# Nanobody design against a PEP-CTERM sorting domain-containing protein

The target is a PEP-CTERM sorting domain-containing protein from Cyanophyceae.

Target sequence: MNKYTSFLALAAAVGFLGAPVSANAFTLGGVINGEADFNKLGATIDVAAEGRIGDLSGAAEHEFNIHYDNENGHQIVPTEYRSFDWVNGQGEDFTLTFDDGTLTYEIGGKTLEYSITDTLNDLFIRTTARKQDNSVVVDNLILNGQAIAENSSFTCSEGCDYWNSSQYLWLTDLEESFTLTGTTTMTWTGDPRDLKDKDNPAPHRSELAFQVKLGDVIIGEGLADELATVPEPVSMSLFSVGVVSLAMASLRRQQKG

Starting nanobody, numbered sequentially: QVKLEESGGGLVQAGGSLRLSCAASGRTDGIYAMGWFRQTPGKERELVAAISGIDGSTHYADSVKGRFTISRDNAKSTVYLQMNSLKPEDTAVYYCAARDDEYFKLYWGPGTQVTVSS

Backbone model:
Amino acid sequence: MNKYTSFLALAAAVGFLGAPVSANAFTLGGVINGEADFNKLGATIDVAAEGRIGDLSGAAEHEFNIHYDNENGHQIVPTEYRSFDWVNGQGEDFTLTFDDGTLTYEIGGKTLEYSITDTLNDLFIRTTARKQDNSVVVDNLILNGQAIAENSSFTCSEGCDYWNSSQYLWLTDLEESFTLTGTTTMTWTGDPRDLKDKDNPAPHRSELAFQVKLGDVIIGEGLADELATVPEPVSMSLFSVGVVSLAMASLRRQQKG
Amino acid sequence: QVKLEESGGGLVQAGGSLRLSCAASGRTDGIYAMGWFRQTPGKERELVAAISGIDGSTHYADSVKGRFTISRDNAKSTVYLQMNSLKPEDTAVYYCAARDDEYFKLYWGPGTQVTVSS
Repeated sequence: MNKYTSFLALAAAVGFLGAPVSANAFTLGGVINGEADFNKLGATIDVAAEGRIGDLSGAAEHEFNIHYDNENGHQIVPTEYRSFDWVNGQGEDFTLTFDDGTLTYEIGGKTLEYSITDTLNDLFIRTTARKQDNSVVVDNLILNGQAIAENSSFTCSEGCDYWNSSQYLWLTDLEESFTLTGTTTMTWTGDPRDLKDKDNPAPHRSELAFQVKLGDVIIGEGLADELATVPEPVSMSLFSVGVVSLAMASLRRQQKG
Repeated sequence: QVKLEESGGGLVQAGGSLRLSCAASGRTDGIYAMGWFRQTPGKERELVAAISGIDGSTHYADSVKGRFTISRDNAKSTVYLQMNSLKPEDTAVYYCAARDDEYFKLYWGPGTQVTVSS
């Protein structure tokens, strides 16, 4: 007992003293349930890494990709030839690395890359399931060596609709470079590619998906203008309580990006 | 890209009604949701109502349920907010927003003032 305990204590102490300490590689923004609450953030997404199973009529069968926008509209790297054999209920480990302007997405022994010049300060892990009894779970998350206790997980229960088909895990204050690892598990009933429900009207519909979305949270336009219309004496009284904290947080987020 | 333009704001007495409109122009074929937010000075932006282009489902803030109704035209490019039984606390700048999950864009209108007098 003493010999084993002393060895572990010494190894831990040496490990902490000899290893770089990356405390707070990020700030936990929260768990966001559904699209309505996500939309309150006004996030601007520059790029996303995705894995999905979609309908048989579209490009979203069994795939993985990187999504981004440019002057020609929405783009995907790659599309119809990046099939991925999702196995019902089986976890798939992924790695997402952003370093020196290159986003690298690895899953199932496959790799995609995309070059982006924007600063990426906010990260959202979205899980989506749009048919009853289907689920997506993204867990075992580590960002820059720091374990994340929270997951992104959604199970479509009876009556789920667009507004209750997803969950987001929000991480903010990212470092300039980062590595995210995790495990995604898709679970379904029936054939996930056999979408005989003709009442699914949307093109590019994903029936099961996870996405790691990267960008910035932007407080809506006009916040600075509204603050500018507050009289000087009122501005002094606004320092008294949480209004100042809200205004400072809003201004900080508005200036990112 | 998508541009949003609100109209229908203004001054109304408590108990009255207004109808806000939001017209989307540009590349609108990928818009998955549209809706309305409101903001008063010194407060966080609040979602008021939204409608999905995916399945037509709607979402309302608790403070407006039963008084406000969101709808969309058949071309899915214009969204309406019918605001009934207005209260002074509904006074705010109302922003139209549109979300395009396929193009990773969240679009905002410039806002329209709604003022409800006692």

All structures here, and every gain or loss in binding, are computed rather than measured.

## Across the CDR loops

The first mutant carries I54->K in CDR2, and the predicted binding call is weakened relative to the starting design. Neither molecule settles into a reliable pose, so contacts cannot explain the difference. The starting design remains the reference.

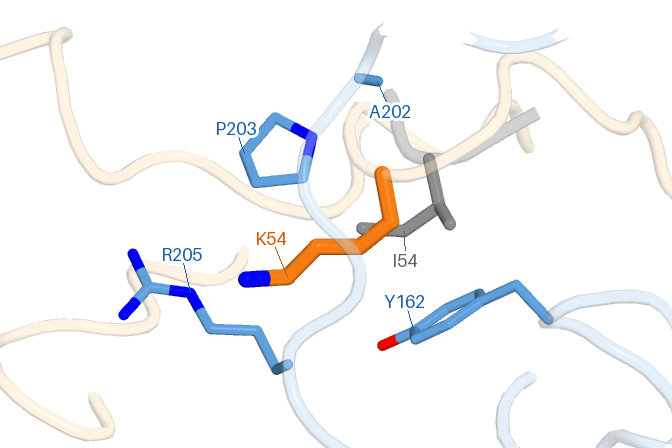
I54->K near target Y162, A202, P203 and R205, with the old side chain gray, the new one orange and target residues blue. These views use one predicted model apiece and draw its polar contacts as dashes; some don't hold up in repeat predictions, and the text doesn't count them.

With R99->F in CDR3, the nanobody is predicted to bind better. A well-defined pose appears, with F99 resting against target N39 and W163. A neutral aromatic ring probably suits this partly aromatic surface better than a flexible, charged arginine. This mutant becomes the reference.

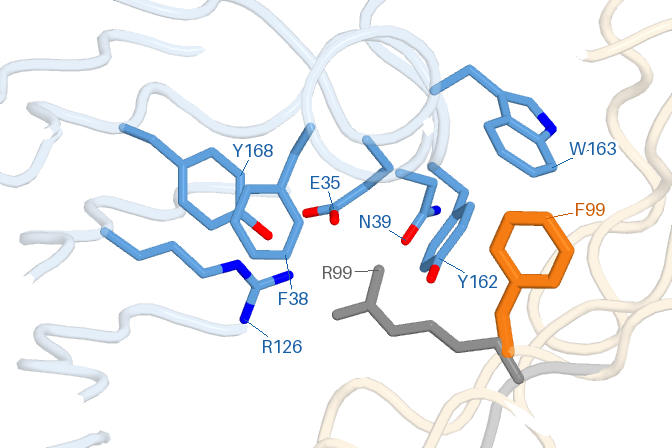
R99->F with target E35, F38, N39, Y162 and W163.

Taken alone, A50->L in CDR2 may well bind far less tightly than the reference. A50 lies against target W163, and with leucine the model cannot place the binder reliably. There is probably little room beyond alanine's methyl group, and A50 stays.

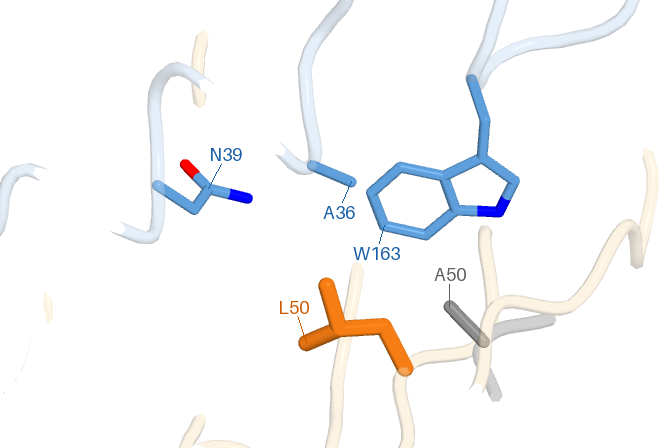
A50->L with target A36, N39 and W163.

Y32->F in CDR1 is expected to weaken the complex. Y32 leans on target Y162, whereas F32 meets target R205 in a shifted pose. Only a hydroxyl is removed, and the contacts do not show why that matters. The replacement is dropped.

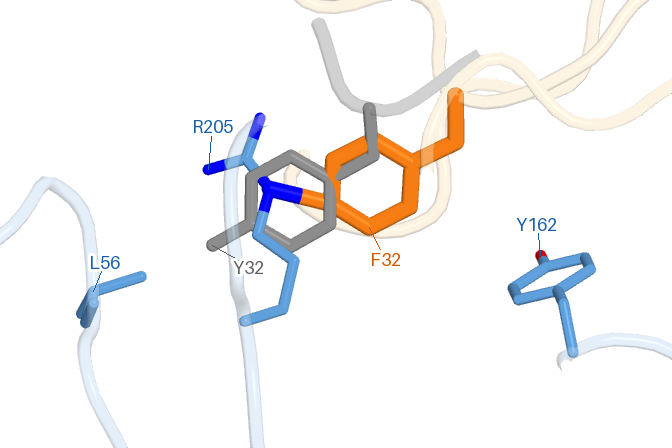
Y32->F with target L56, Y162 and R205.

## Position 104 of CDR3

According to the model, F104->Y likely diminishes binding sharply. F104 nestles against target I45, D46, V47, A48, H67 and Y68, but the tyrosine mutant has no dependable pose. This site may be too closely fitted to accept an added hydroxyl, so F104 is retained.

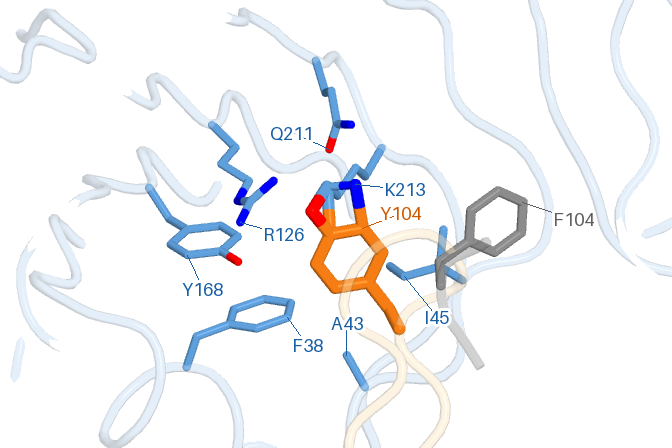
F104->Y with target F38, I45, R126, Q211 and K213.

The F104->W form is predicted to grip the target less tightly. The pose moves, and W104 touches target F38, T44, I45 and K213, keeping only I45 of the phenylalanine's partners. Aromatic character alone seems insufficient when the ring has a different size and shape. The reference stands.

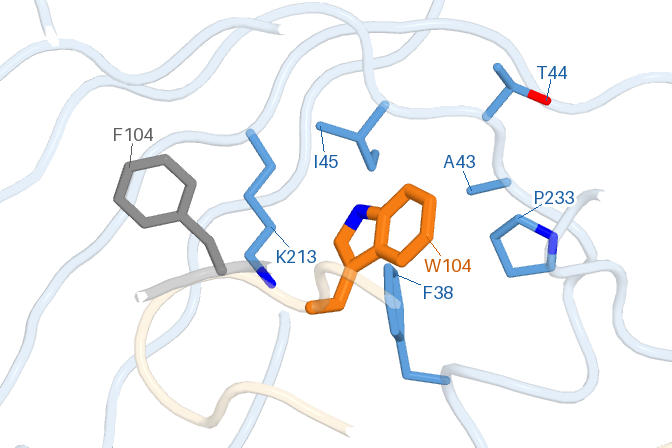
F104->W with target F38, T44, I45 and K213, the old binder laid onto the new pose.

## CDR2 and the early part of CDR3

For S52->F in CDR2, the computed call is greatly weakened binding. The small S52 sits against target Y162, and phenylalanine leaves the binder without a clear placement. As at binder position 50, added bulk probably crowds the target's aromatic residues. S52 stays.

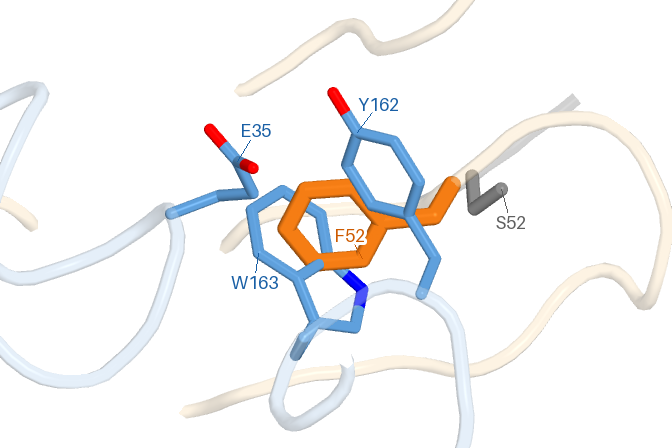
S52->F with target E35, Y162 and W163, the mutant laid onto the earlier design's pose.

The D101->S mutant, in CDR3, is predicted to bind much worse. D101 forms salt bridges with target R126 and R130, contacts and hydrogen-bonds to target Y162, and makes a backbone hydrogen bond to target K213. With serine, no reliable pose remains. The carboxylate appears to be an anchor despite the like charge of nearby target E35, and it is kept.

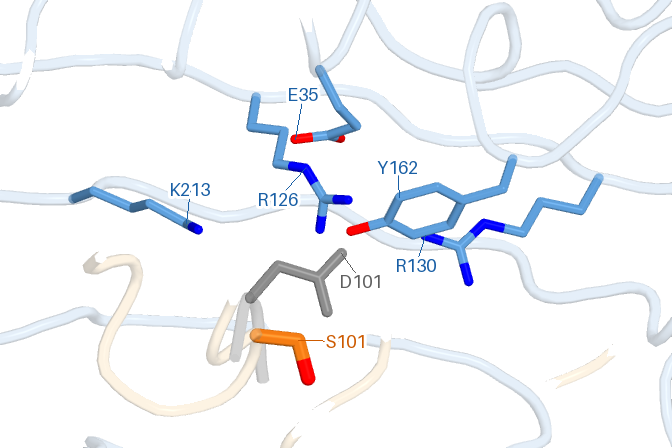
D101->S with target E35, R126, R130, Y162 and K213, the mutant laid onto the earlier design's pose.

Taken together, S57->T in CDR2 and D100->S in CDR3 may well bind far less tightly than the reference. S57 touches target D161 and hydrogen-bonds to target W163 through both side chain and backbone, while D100 has no lasting target contact. The mutant lacks a trustworthy pose. Threonine's extra methyl could disturb the fit, or D100 could help shape its loop, but the two effects cannot be separated. Neither replacement is carried forward.

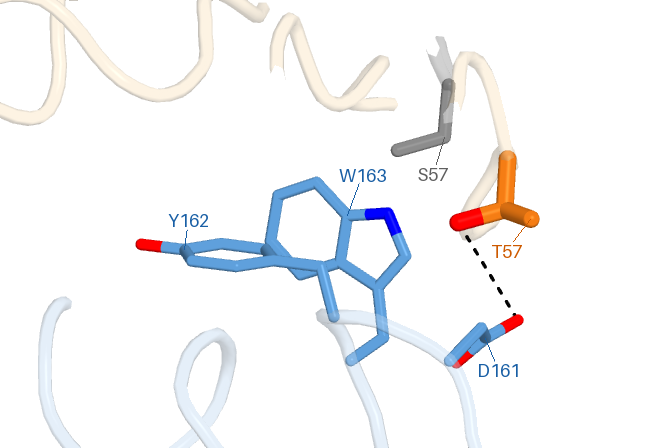
S57->T with target D161, Y162 and W163.

## The later part of CDR3

F104->D is expected to weaken the complex. In a shifted pose, D104 touches target I45 and K213, hydrogen-bonds to target H67 and forms a salt bridge with K213. These polar contacts apparently do not repay the loss of the ring's broad packing. Like tyrosine and tryptophan, aspartate seems a poorer match than phenylalanine, which stays.

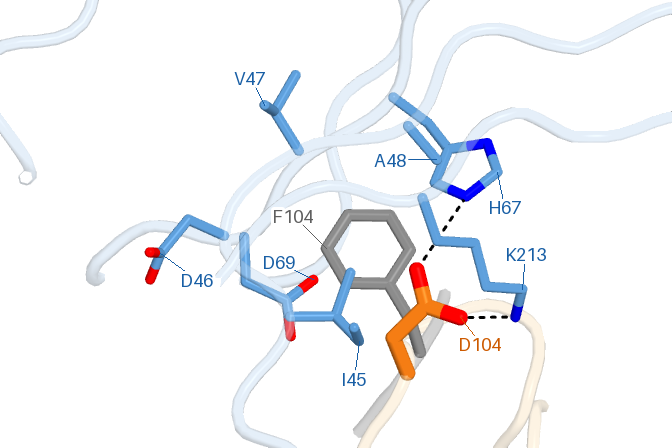
F104->D with target I45, D46, V47, H67 and K213.

By the model's estimate, L106->R likely enhances binding greatly. L106 makes no consistent contact, whereas R106 hydrogen-bonds to the backbone of target N39 and lies against target G42. The pose shifts, and binder A33 loses touch with target Y162. Arginine's reach and hydrogen-bond donors probably let it use backbone groups that leucine cannot. This mutant is the new reference.

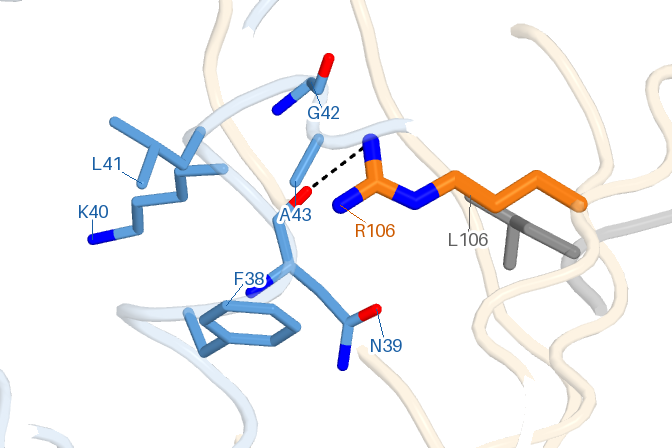
L106->R with target F38, N39, G42 and A43.

## CDR1 and its companion loops

The form with A33->V in CDR1 and E102->D in CDR3 is predicted to grip the target more tightly. A33 touches only target W163, while V33 also reaches target Y162. E102 makes a backbone hydrogen bond to target K213, whereas D102 forms a salt bridge with that lysine and hydrogen-bonds to target H67, though it sits near the like-charged target E50. The pose adjusts, and binder D55 gains contact with target Y162. Fuller hydrophobic packing, a better-placed carboxylate or both could be responsible. The pair is carried into the reference.

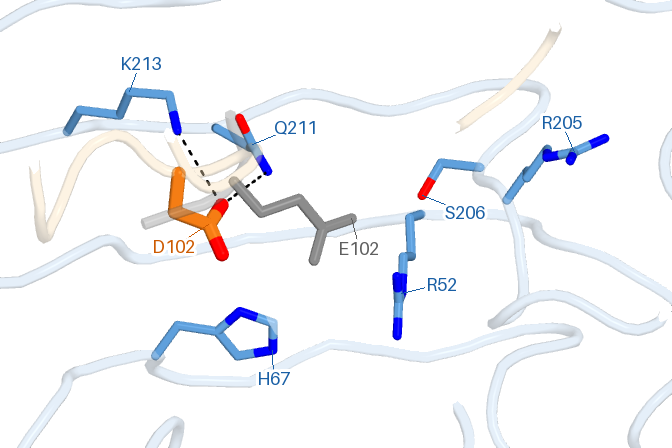
E102->D with target R52, H67, Q211 and K213.

For Y32->D, the predicted call is improved relative to the reference. Y32, which by now rests on target P203, gives way to an aspartate that forms a salt bridge with target R205. Elsewhere, binder D101 comes close to the like charge of target E35, and binder Y103 loses a hydrogen bond to target Y162. The new charge pairing, which neither tyrosine nor phenylalanine can offer, plausibly outweighs these costs. D32 joins the reference.

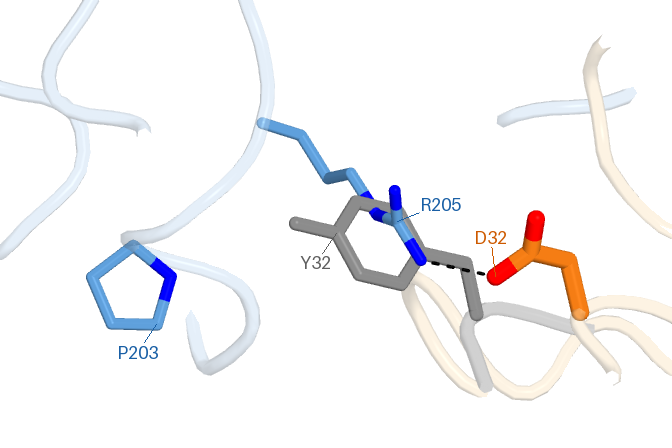
Y32->D with target P203 and R205.

With D32->N in CDR1 and D55->E in CDR2, the nanobody is predicted to bind worse. Neutral N32 loses the salt bridge to target R205 and finds no stable partner. E55 keeps the aspartate's packing and hydrogen bond to the backbone of target Y162, but also presses against the negatively charged target D161.

The pose shifts as well. Binder Y103 regains its hydrogen bond to target Y162, while binder I54 loses contact with that residue. Binder D101 moves away from target E35 but gives up its salt bridge to target R126. Lost attraction and new repulsion may both contribute, and neither replacement can be singled out. Both are dropped.

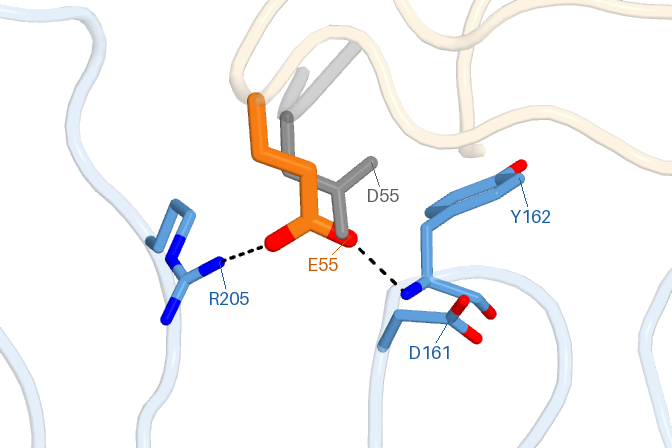
D55->E with target D161, Y162 and R205.

## The complete interface

The best design combines Y32->D, A33->V, R99->F, E102->D and L106->R. It has a confidently modelled interface and is predicted to bind far better than the starting nanobody.

Final sequence: QVKLEESGGGLVQAGGSLRLSCAASGRTDGIDVMGWFRQTPGKERELVAAISGIDGSTHYADSVKGRFTISRDNAKSTVYLQMNSLKPEDTAVYYCAAFDDDYFKRYWGPGTQVTVSS

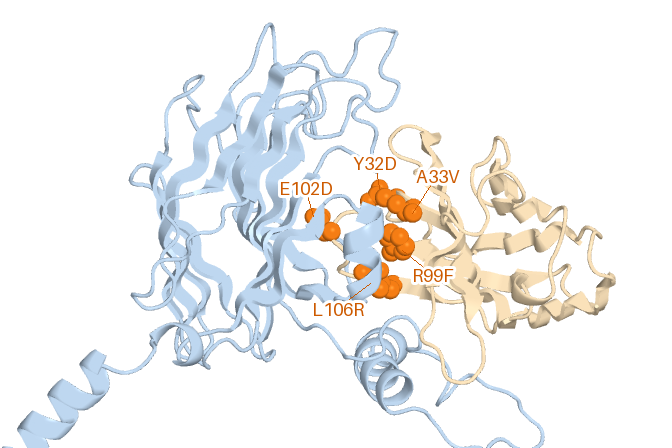
The final complex, with the target pale blue, the binder pale orange and side chains that differ from the start as orange spheres.

Around target Y162 and W163, the predictions favor compact side chains: binder A50, S52 and S57, with V33 adding modest hydrophobic packing. Binder F104 covers a second patch, which includes target I45, V47, H67 and Y68. Around target N39, the favored binder residues are F99 for packing and R106 for long-reaching hydrogen bonds, joined by Y103, which is never varied.

The predictions also favor aspartates facing the target's basic residues: binder D32 with target R205, binder D101 with target R126, and binder D102 with target K213. The support for V33 and D102 comes only from their joint mutant.

The changes to avoid, by these predictions, are added bulk at binder positions 50 and 52, loss of the charge at 101, and tyrosine, tryptophan or aspartate at 104. More tentatively, they disfavor neutralizing binder D32 or extending an acidic side chain from position 55 toward target D161.